Designing a minibinder against a bacterial SCP orthologue domain

The surface that the binder covers has a positively charged stretch of helix, bearing arginine and lysine side chains, a loop with two consecutive prolines, and an acidic patch at the end of a strand. It belongs to the target, a bacterial SCP orthologue domain-containing protein from Actinomycetes.

Target sequence: MPDAVDLWLDGGDAPDRATLKAAVKATLASLAERAPGRTVEVRVPPFGAVQCVAGPRHTRGNPPNVIETDARTWLALARGTLTWRDAVHTGAVSASGSRAPEVAALLPLR

Starting binder, 94 residues: MMEELWLRFQEIAREATEGKNLKFKPESDDEDFAIVVYKKGKPPGFGAPDNLGLFIYPEDGRFRILIEYKGKKFFSSDFEEAAEKFRELIKEMQ

Computed backbone of the complex, before any changes:
């Protein structure tokens, strides 16, 4: 059964704020579970952020590995209706740091 | 402090939508605060491209304001800057 997020991504009405927040938090948690670590930060304002991917955490003087995107774009990536390549190409995802693209191999999360 | 800013944004929304084909709906929980501005007769969903969303949320031990309308996002940590943008976008919704 498609949920409210799936219906929204397919052109339907936007879910309420609580539904959006829960979906973002759940998918970010799944990402961190699939690739635990503190090397890459994924931010989905205003609803949440997570650290993921094994390796050294960011230290002063090195560029941070940061991905930032809105909730619709993040959920589309997580659900597989949008590819990482297209999201970066269109500017829907802001990705910085040499290791940020490693998140692409972890998508979709379902 | 975020709640005080949220109340001030509600005043702005009230003033800017009064007498127009617009409504607003404030929302909050234990983490963040939000306002959606939408046309009368339309659902107040935060993800809808024709709705104007304003969010005040914590980030890195501080707060940040996000205003979103028609897929465009505006970020600020300055109330006056965000208030000006919010008023501007409500006028565009006419």
């Amino acid at each position: 059964m498609p949920d409210a997020v799936d219906l929204w991504l397919d052109g339907g009405d936007a879910p309420d704020r609580a539904t959006l927040k829960a979906a973002v938090k759940a998918t970010l948690a799944s990402l961190a579970e699939r690739a635990p670590g503190r090397t890459v930060e994924v931010r989905v304002p205003p609803f949440g952020a997570v650290q993921c991917v094994a390796g050294p955490r960011h230290t002063r003087g090195n560029p941070p590995n940061v991905i930032e995107t809105d909730a619709r774009t993040w959920l589309a990536l997580a659900r597989g209706t949008l590819t990482w390549r297209d999201a970066v190409h269109t500017g829907a995802v802001s990705a910085s740091g040499s290791r940020a693209p490693e998140v692409a191999a972890l998508l979709p999360l379902r | 402090m975020m709640e005080e800013l949220w109340l001030r944004f509600q005043e702005i929304a009230r003033e800017a939508t009064e007498g127009k084909n617009l409504k607003f709906k404030p929302e909050s929980d234990d983490e963040d605060f939000a306002i959606v501005v939408y046309k009368k007769g339309k659902p107040p969903g935060f993800g809808a491209p024709d709705n104007l969303g304003l969010f005040i949320y914590p980030e890195d031990g501080r707060f940040r304001i996000l205003i979103e309308y028609k897929g465009k996002k505006f970020f600020s940590s300055d109330f006056e800057e965000a208030a000006e943008k919010f008023r501007e976008l409500i006028k565009e919704m006419q």

All structures and binding effects described here are computed, not measured.

At the start, the binder's acidic loop residues Asp29, Glu31 and Asp32 face target Arg17, Lys21 and Lys25, while binder Glu27 and Phe46 lie against that arginine. The binder's strands place Phe55, Tyr57 and Phe75 over target Pro45 and Pro46. Binder Arg64 and Lys73 form salt bridges with target Glu68 and Asp70, respectively. Each design makes one replacement in the template, meaning the best binder so far, and is compared with it.

1. The F75I variant is predicted to bind the target less avidly than the template. Binder Phe75 rests on target Pro45, a favorable pairing of a flat aromatic face with a proline ring. Isoleucine is hydrophobic but has no such face. The variant cannot be placed reliably on the target, so its contacts are unknown, and Phe75 stays.

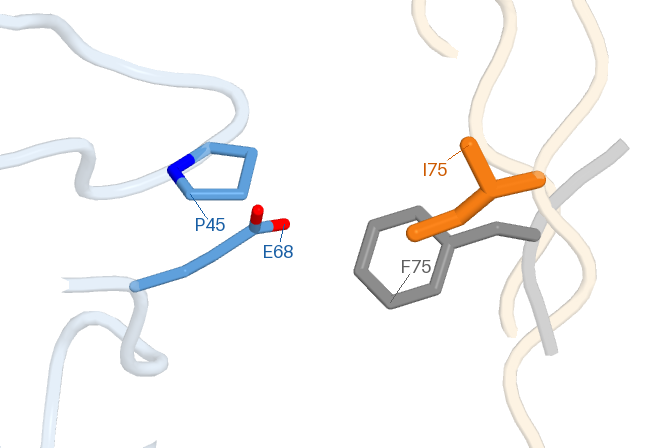
F75I beside target Pro45 and Glu68, with the old side chain in gray, the new one in orange and target residues in blue. These views use one predicted model apiece and draw its polar contacts as dashes; the description keeps to bonds found in a majority of the models.

2. The predicted affinity conferred by Y57R trails that of the template by a wide margin. From its strand, binder Tyr57 covers target Pro45 and Pro46. No trustworthy arrangement of the complex emerges with arginine, plausibly because a flexible, charged side chain makes a poor cover for nonpolar rings. Tyr57 is retained.

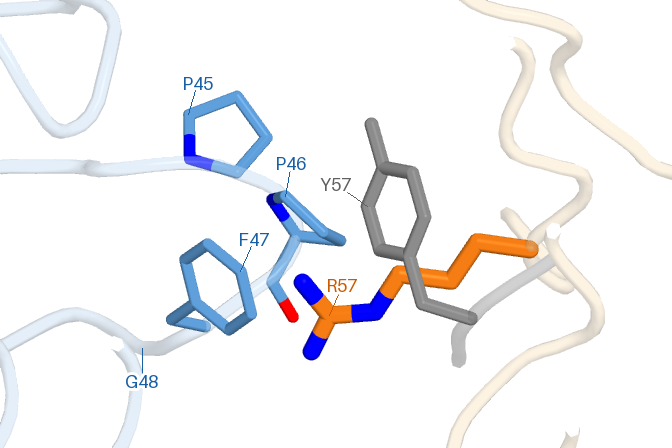
Y57R with target Pro45, Pro46, Phe47 and Gly48.

3. E68M likely leaves complex formation about unchanged. Binder Glu68, on a strand, sits near the like charge of target Asp70. Methionine removes that pairing but finds no lasting contact of its own. Elsewhere, binder Ser28 gains a backbone hydrogen bond to target Arg17, while binder Lys73 stops packing against target Asp70. These effects may cancel, and the replacement is not kept.

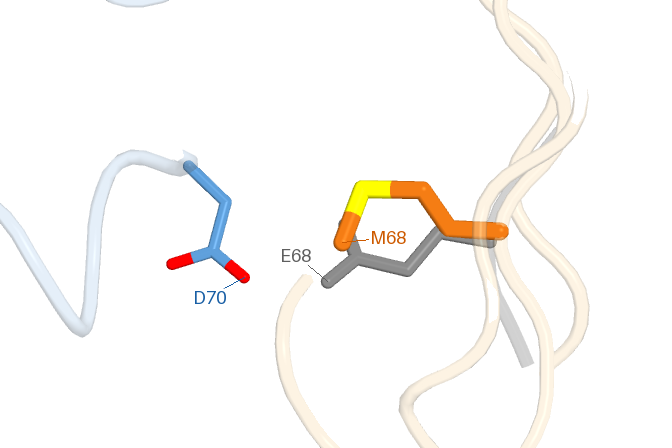
E68M near target Asp70.

4. Introducing D32E is expected to leave binding to the target much as it is. In the binder's acidic loop, Asp32 forms salt bridges with target Arg17 and Lys21 and a backbone hydrogen bond to the arginine. The longer glutamate preserves the bridges and leans on target Lys21, but gives up the hydrogen bond. This looks like an even trade, and the template is unchanged.

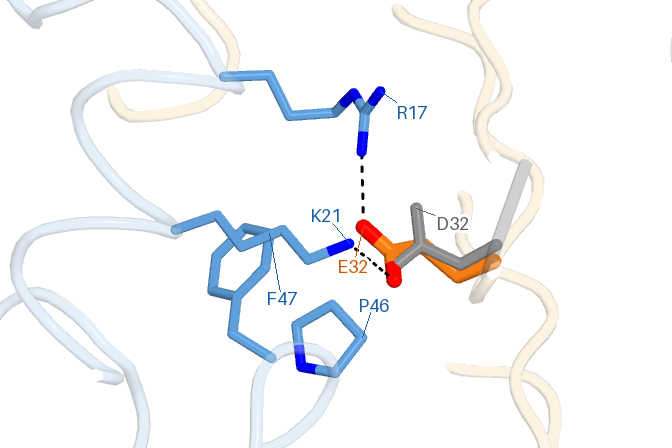
D32E with target Arg17, Lys21, Pro46 and Phe47.

5. The K73M variant is predicted to bind far more avidly than the template. Binder Lys73, on a strand, engages only target Asp70, through packing and a salt bridge. Methionine gives up the charge and lies across target Pro45, Glu68, Thr69 and Asp70. Binder Leu66 also meets target Pro45, binder Pro49 meets target Arg72, and binder Ser28 gains a backbone hydrogen bond to target Arg17. Even acidic residues offer carbon atoms to pack against, and this broader fit appears to outweigh the salt bridge. K73M enters the template.

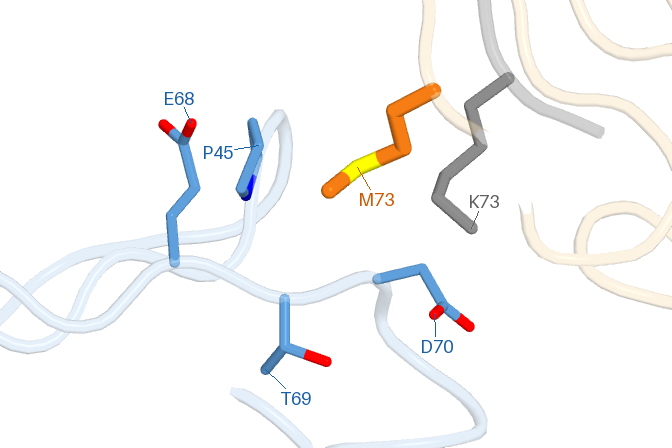
K73M with target Pro45, Glu68, Thr69 and Asp70.

6. The computed affinity with G47A falls below that of the new template. Binder Gly47, in a loop, only grazes target Trp8 and Arg72. Alanine settles against the tryptophan, and binder Leu66 reaches target Pro46, but binder Pro49 leaves target Arg72 and binder Met73 leaves target Glu68. The added methyl group may shift the loop at the expense of the wider fit. Gly47 stays.

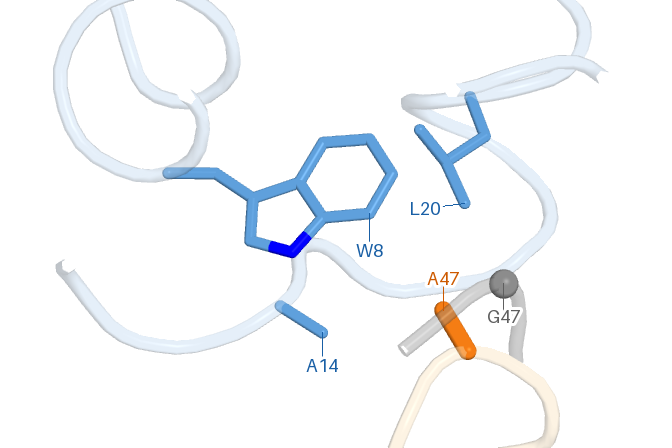
G47A with target Trp8, Ala14 and Leu20.

7. F55Q likely disfavors complex formation strongly. Binder Phe55 projects from a strand onto target Pro46. The glutamine variant yields no dependable model of the complex, so we can only infer that a polar amide is a poor substitute for the ring on this nonpolar spot. The replacement is dropped.

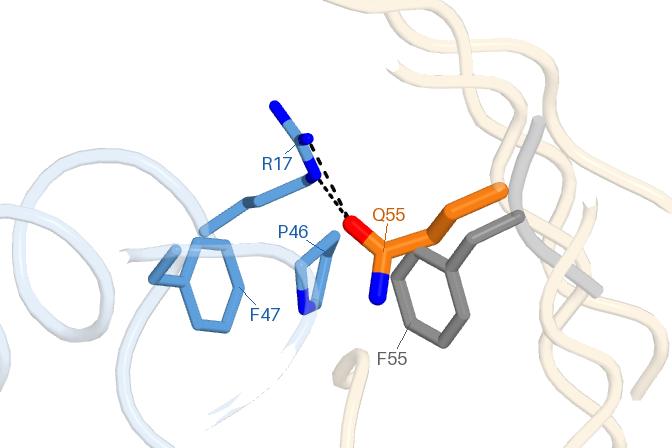
F55Q with target Arg17, Pro46 and Phe47.

8. Introducing F55V is predicted to lower binding to the target. Valine still touches target Pro46, as phenylalanine does. Binder Glu27 gains packing against target Arg17, but binder Ser28 loses its hydrogen bond to that residue, and binder Asp32 loses its bridge to target Lys21. A small hydrophobic side chain seems to do only part of the ring's job, and valine is not adopted.

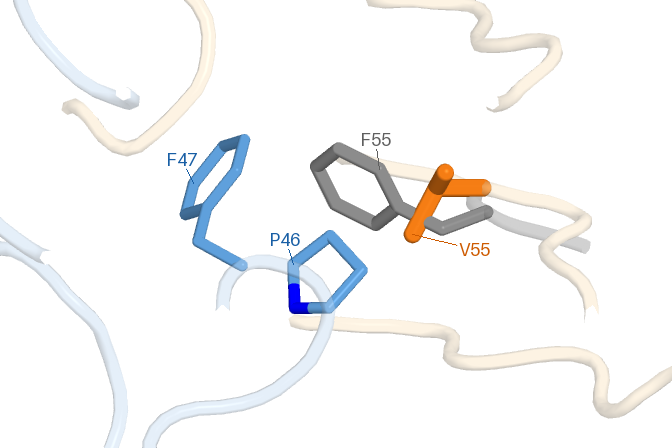
F55V beside target Pro46 and Phe47.

9. The E31D variant is expected to bind less avidly than the template. At this binder loop position, either acid pairs with target Lys21 and Lys25. The losses fall on its neighbors: binder Glu27 loses a salt bridge and Ser28 a hydrogen bond, both to target Arg17, and binder Asp32 parts from target Lys21. Perhaps the loop must move for the shorter aspartate to reach its partners. Glu31 remains.

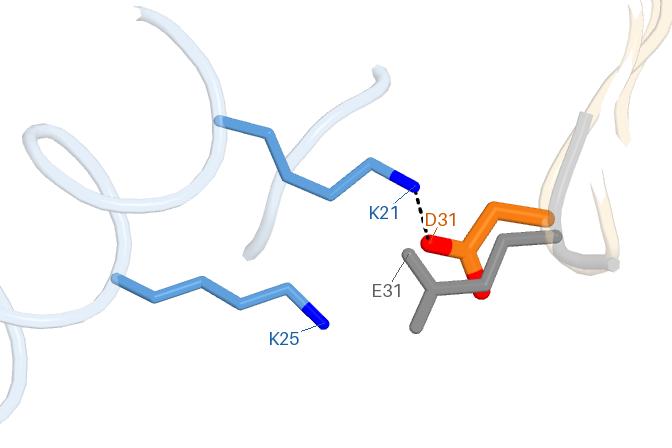
E31D with target Lys21 and Lys25.

10. The modelled affinity conferred by F75I, now made alongside binder Met73, trails that of the template. Here binder Phe75 contacts both target Pro45 and target Glu68. Isoleucine holds only the proline, and the salt bridge from binder Arg64 to target Glu68 disappears. Together with design 1, this suggests that the breadth of the ring matters, and Phe75 is again retained.

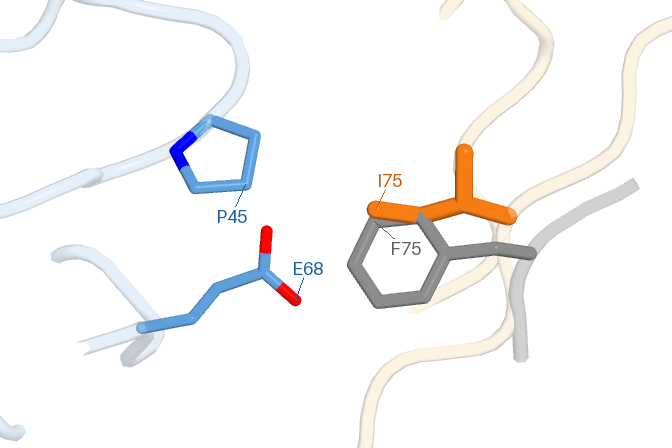
F75I with target Pro45 and Glu68.

11. F46Y likely disfavors complex formation by a large margin. Either ring at this binder loop position lies against target Arg17. With tyrosine, binder Asp32 gains a backbone hydrogen bond to that arginine, but the salt bridge from binder Glu27 and the hydrogen bond from binder Ser28 are lost. Binder Pro49 also leaves target Arg72. The extra hydroxyl may disturb the close arrangement around target Arg17, and Phe46 stays.

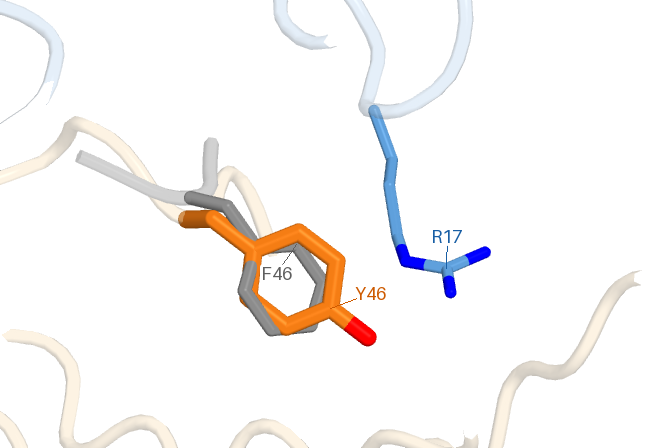
F46Y beside target Arg17.

12. Introducing F55Y is expected to raise binding to the target. Tyrosine keeps the contact that binder Phe55 makes with target Pro46 and extends it to target Phe47, although binder Arg64 loses its bridge to target Glu68. Comparison with glutamine and valine suggests that this site favors an aromatic ring and has room for a longer one. Notice that the same added hydroxyl has the opposite predicted effect at binder position 46. F55Y joins K73M in the template.

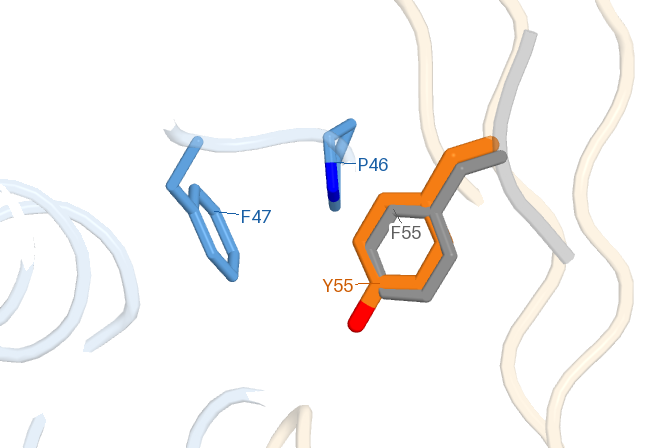
F55Y with target Pro46 and Phe47.

13. The M73S variant is predicted to bind far less avidly than the template. Binder Met73 spans target Pro45, Glu68, Thr69 and Asp70, whereas the short, polar serine makes no persistent contact. The gain in design 5 therefore probably reflects methionine's packing more than the mere removal of lysine. Met73 is kept.

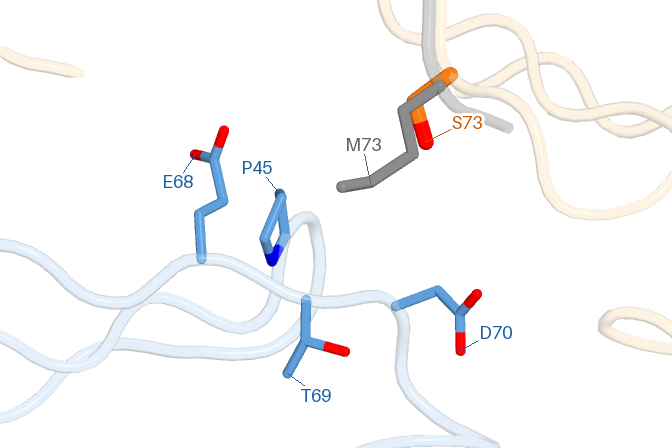
M73S with target Pro45, Glu68, Thr69 and Asp70.

14. The predicted affinity conferred by K39P roughly equals that of the template. Neither lysine nor proline at this binder strand position has a stable contact with the target. Proline often disrupts strands because it lacks a backbone amide hydrogen, but no cost to binding shows in this prediction. The template keeps Lys39.

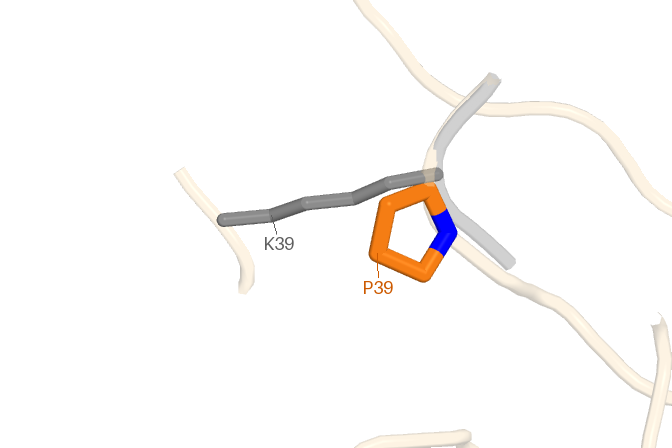
K39P, with no target residue near enough to be drawn.

15. P49E likely disfavors complex formation. Binder Pro49, in a loop, rests against target Arg72. Glutamate could in principle pair with that arginine, yet it forms no lasting target contact. Binder Tyr57 gains contact with target Pro45 and binder Arg64 regains its bridge to target Glu68, apparently without making up the loss. Proline's packing and rigidity may both matter, and it stays.

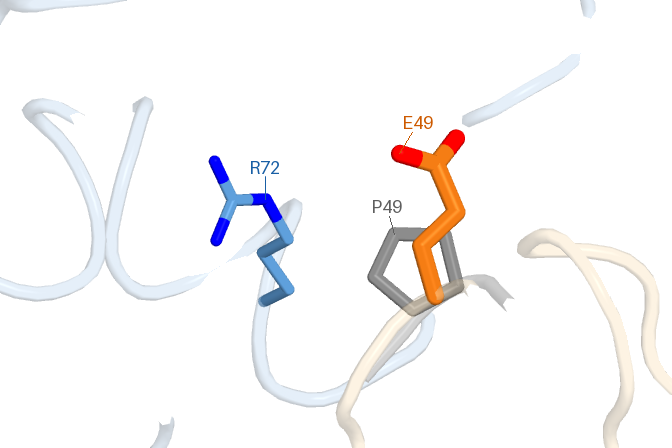
P49E near target Arg72.

16. Introducing P43N is predicted to leave binding essentially intact. Binder Pro43, in a loop, just brushes target Asp13, and asparagine fits more closely against it. An added contact need not bring a net benefit, perhaps here because the loop also becomes more flexible. The replacement is not carried forward.

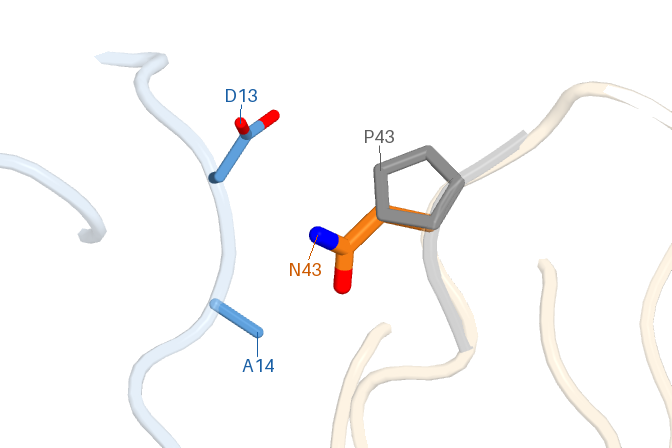
P43N with target Asp13 and Ala14.

17. The D32E variant, now built on a binder with Met73 and Tyr55, is predicted to bind more avidly than the template. Like aspartate, glutamate bridges to target Arg17 and Lys21, and it also reaches target Phe47. Recall that this replacement is computed to be about neutral in design 4. Binder Tyr55 touches the same phenylalanine and may help seat the longer side chain, though the two templates also differ at position 73. D32E is added to the template.

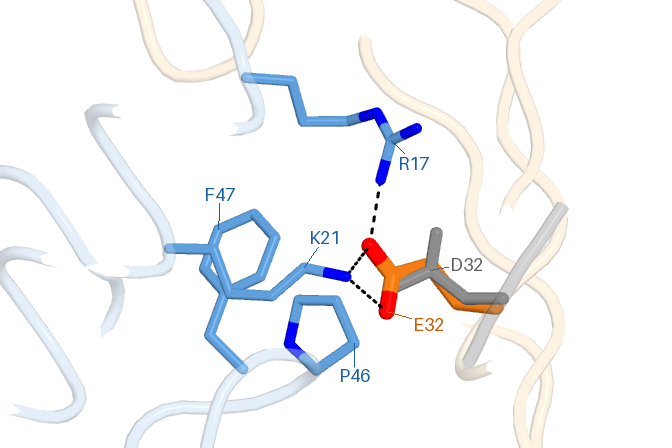
D32E among target Arg17, Lys21, Pro46 and Phe47.

18. The computed affinity with S28W about matches that of the template. Binder Ser28, at the end of a strand, now makes only glancing contact with target Arg17, and tryptophan does no more. Its large ring seems to find no target surface to cover, and Ser28 remains.

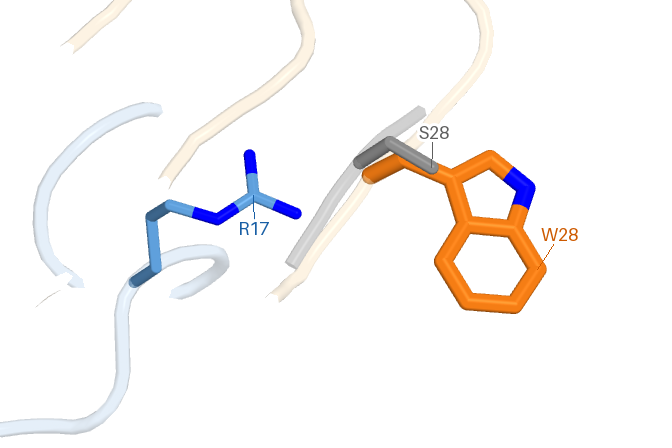
S28W near target Arg17.

19. E27V likely disfavors complex formation severely. From its strand, binder Glu27 both lies along target Arg17 and forms a salt bridge with it. Valine, short and uncharged, scarcely reaches the arginine, and binder Glu32 also loses contact with target Phe47. Both length and charge probably count here, and Glu27 is retained.

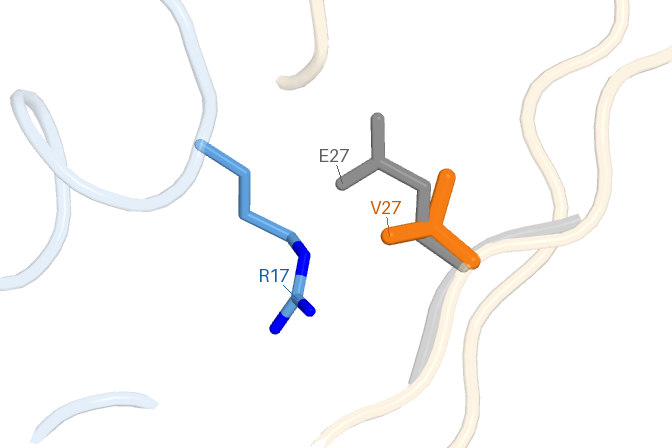
E27V beside target Arg17.

The best design overall is design 17, which carries K73M, F55Y and D32E. It is predicted to bind far better than the starting binder, and its interface is modelled with confidence.

Final sequence: MMEELWLRFQEIAREATEGKNLKFKPESDDEEFAIVVYKKGKPPGFGAPDNLGLYIYPEDGRFRILIEYKGKMFFSSDFEEAAEKFRELIKEMQ

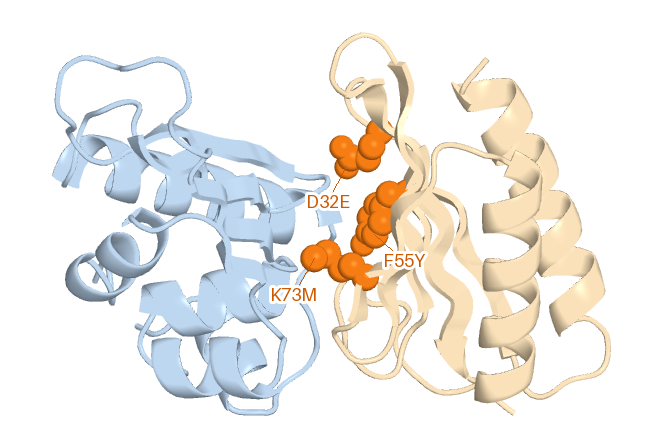
The whole final complex, with the target in pale blue, the binder in pale orange and the side chains that differ from the start as orange spheres.

Against the target's basic helix, the predictions favor acidic side chains with enough reach. Binder Glu27, Asp29, Glu31 and Glu32 pair with the cluster of target Arg17, Lys21 and Lys25. Glutamate is preferred to aspartate at binder position 31, and at position 32 once Met73 and Tyr55 are present. In the binder loop that also meets this side of the target, the favored residues are Phe46 against target Arg17, a glycine at 47, and Pro49 against target Arg72.

Over target Pro45, Pro46 and Phe47, the predictions favor aromatic rings, namely binder Tyr55, Tyr57 and Phe75. Binder position 73 calls for a long, nonpolar methionine lying across target Glu68, Thr69 and Asp70. Binder Leu66 and Arg64 add packing and a salt bridge, although they, like Asp29, are never varied.

The replacements to avoid, by these predictions, are those that trade the aromatic rings for charged, polar or small branched side chains, shorten binder positions 31 or 73, or put valine in place of the acid at 27. A hydroxyl at binder position 46, a methyl at 47 and a glutamate at 49 are also disfavored. The replacements tried at binder positions 28, 39, 43 and 68 make little predicted difference.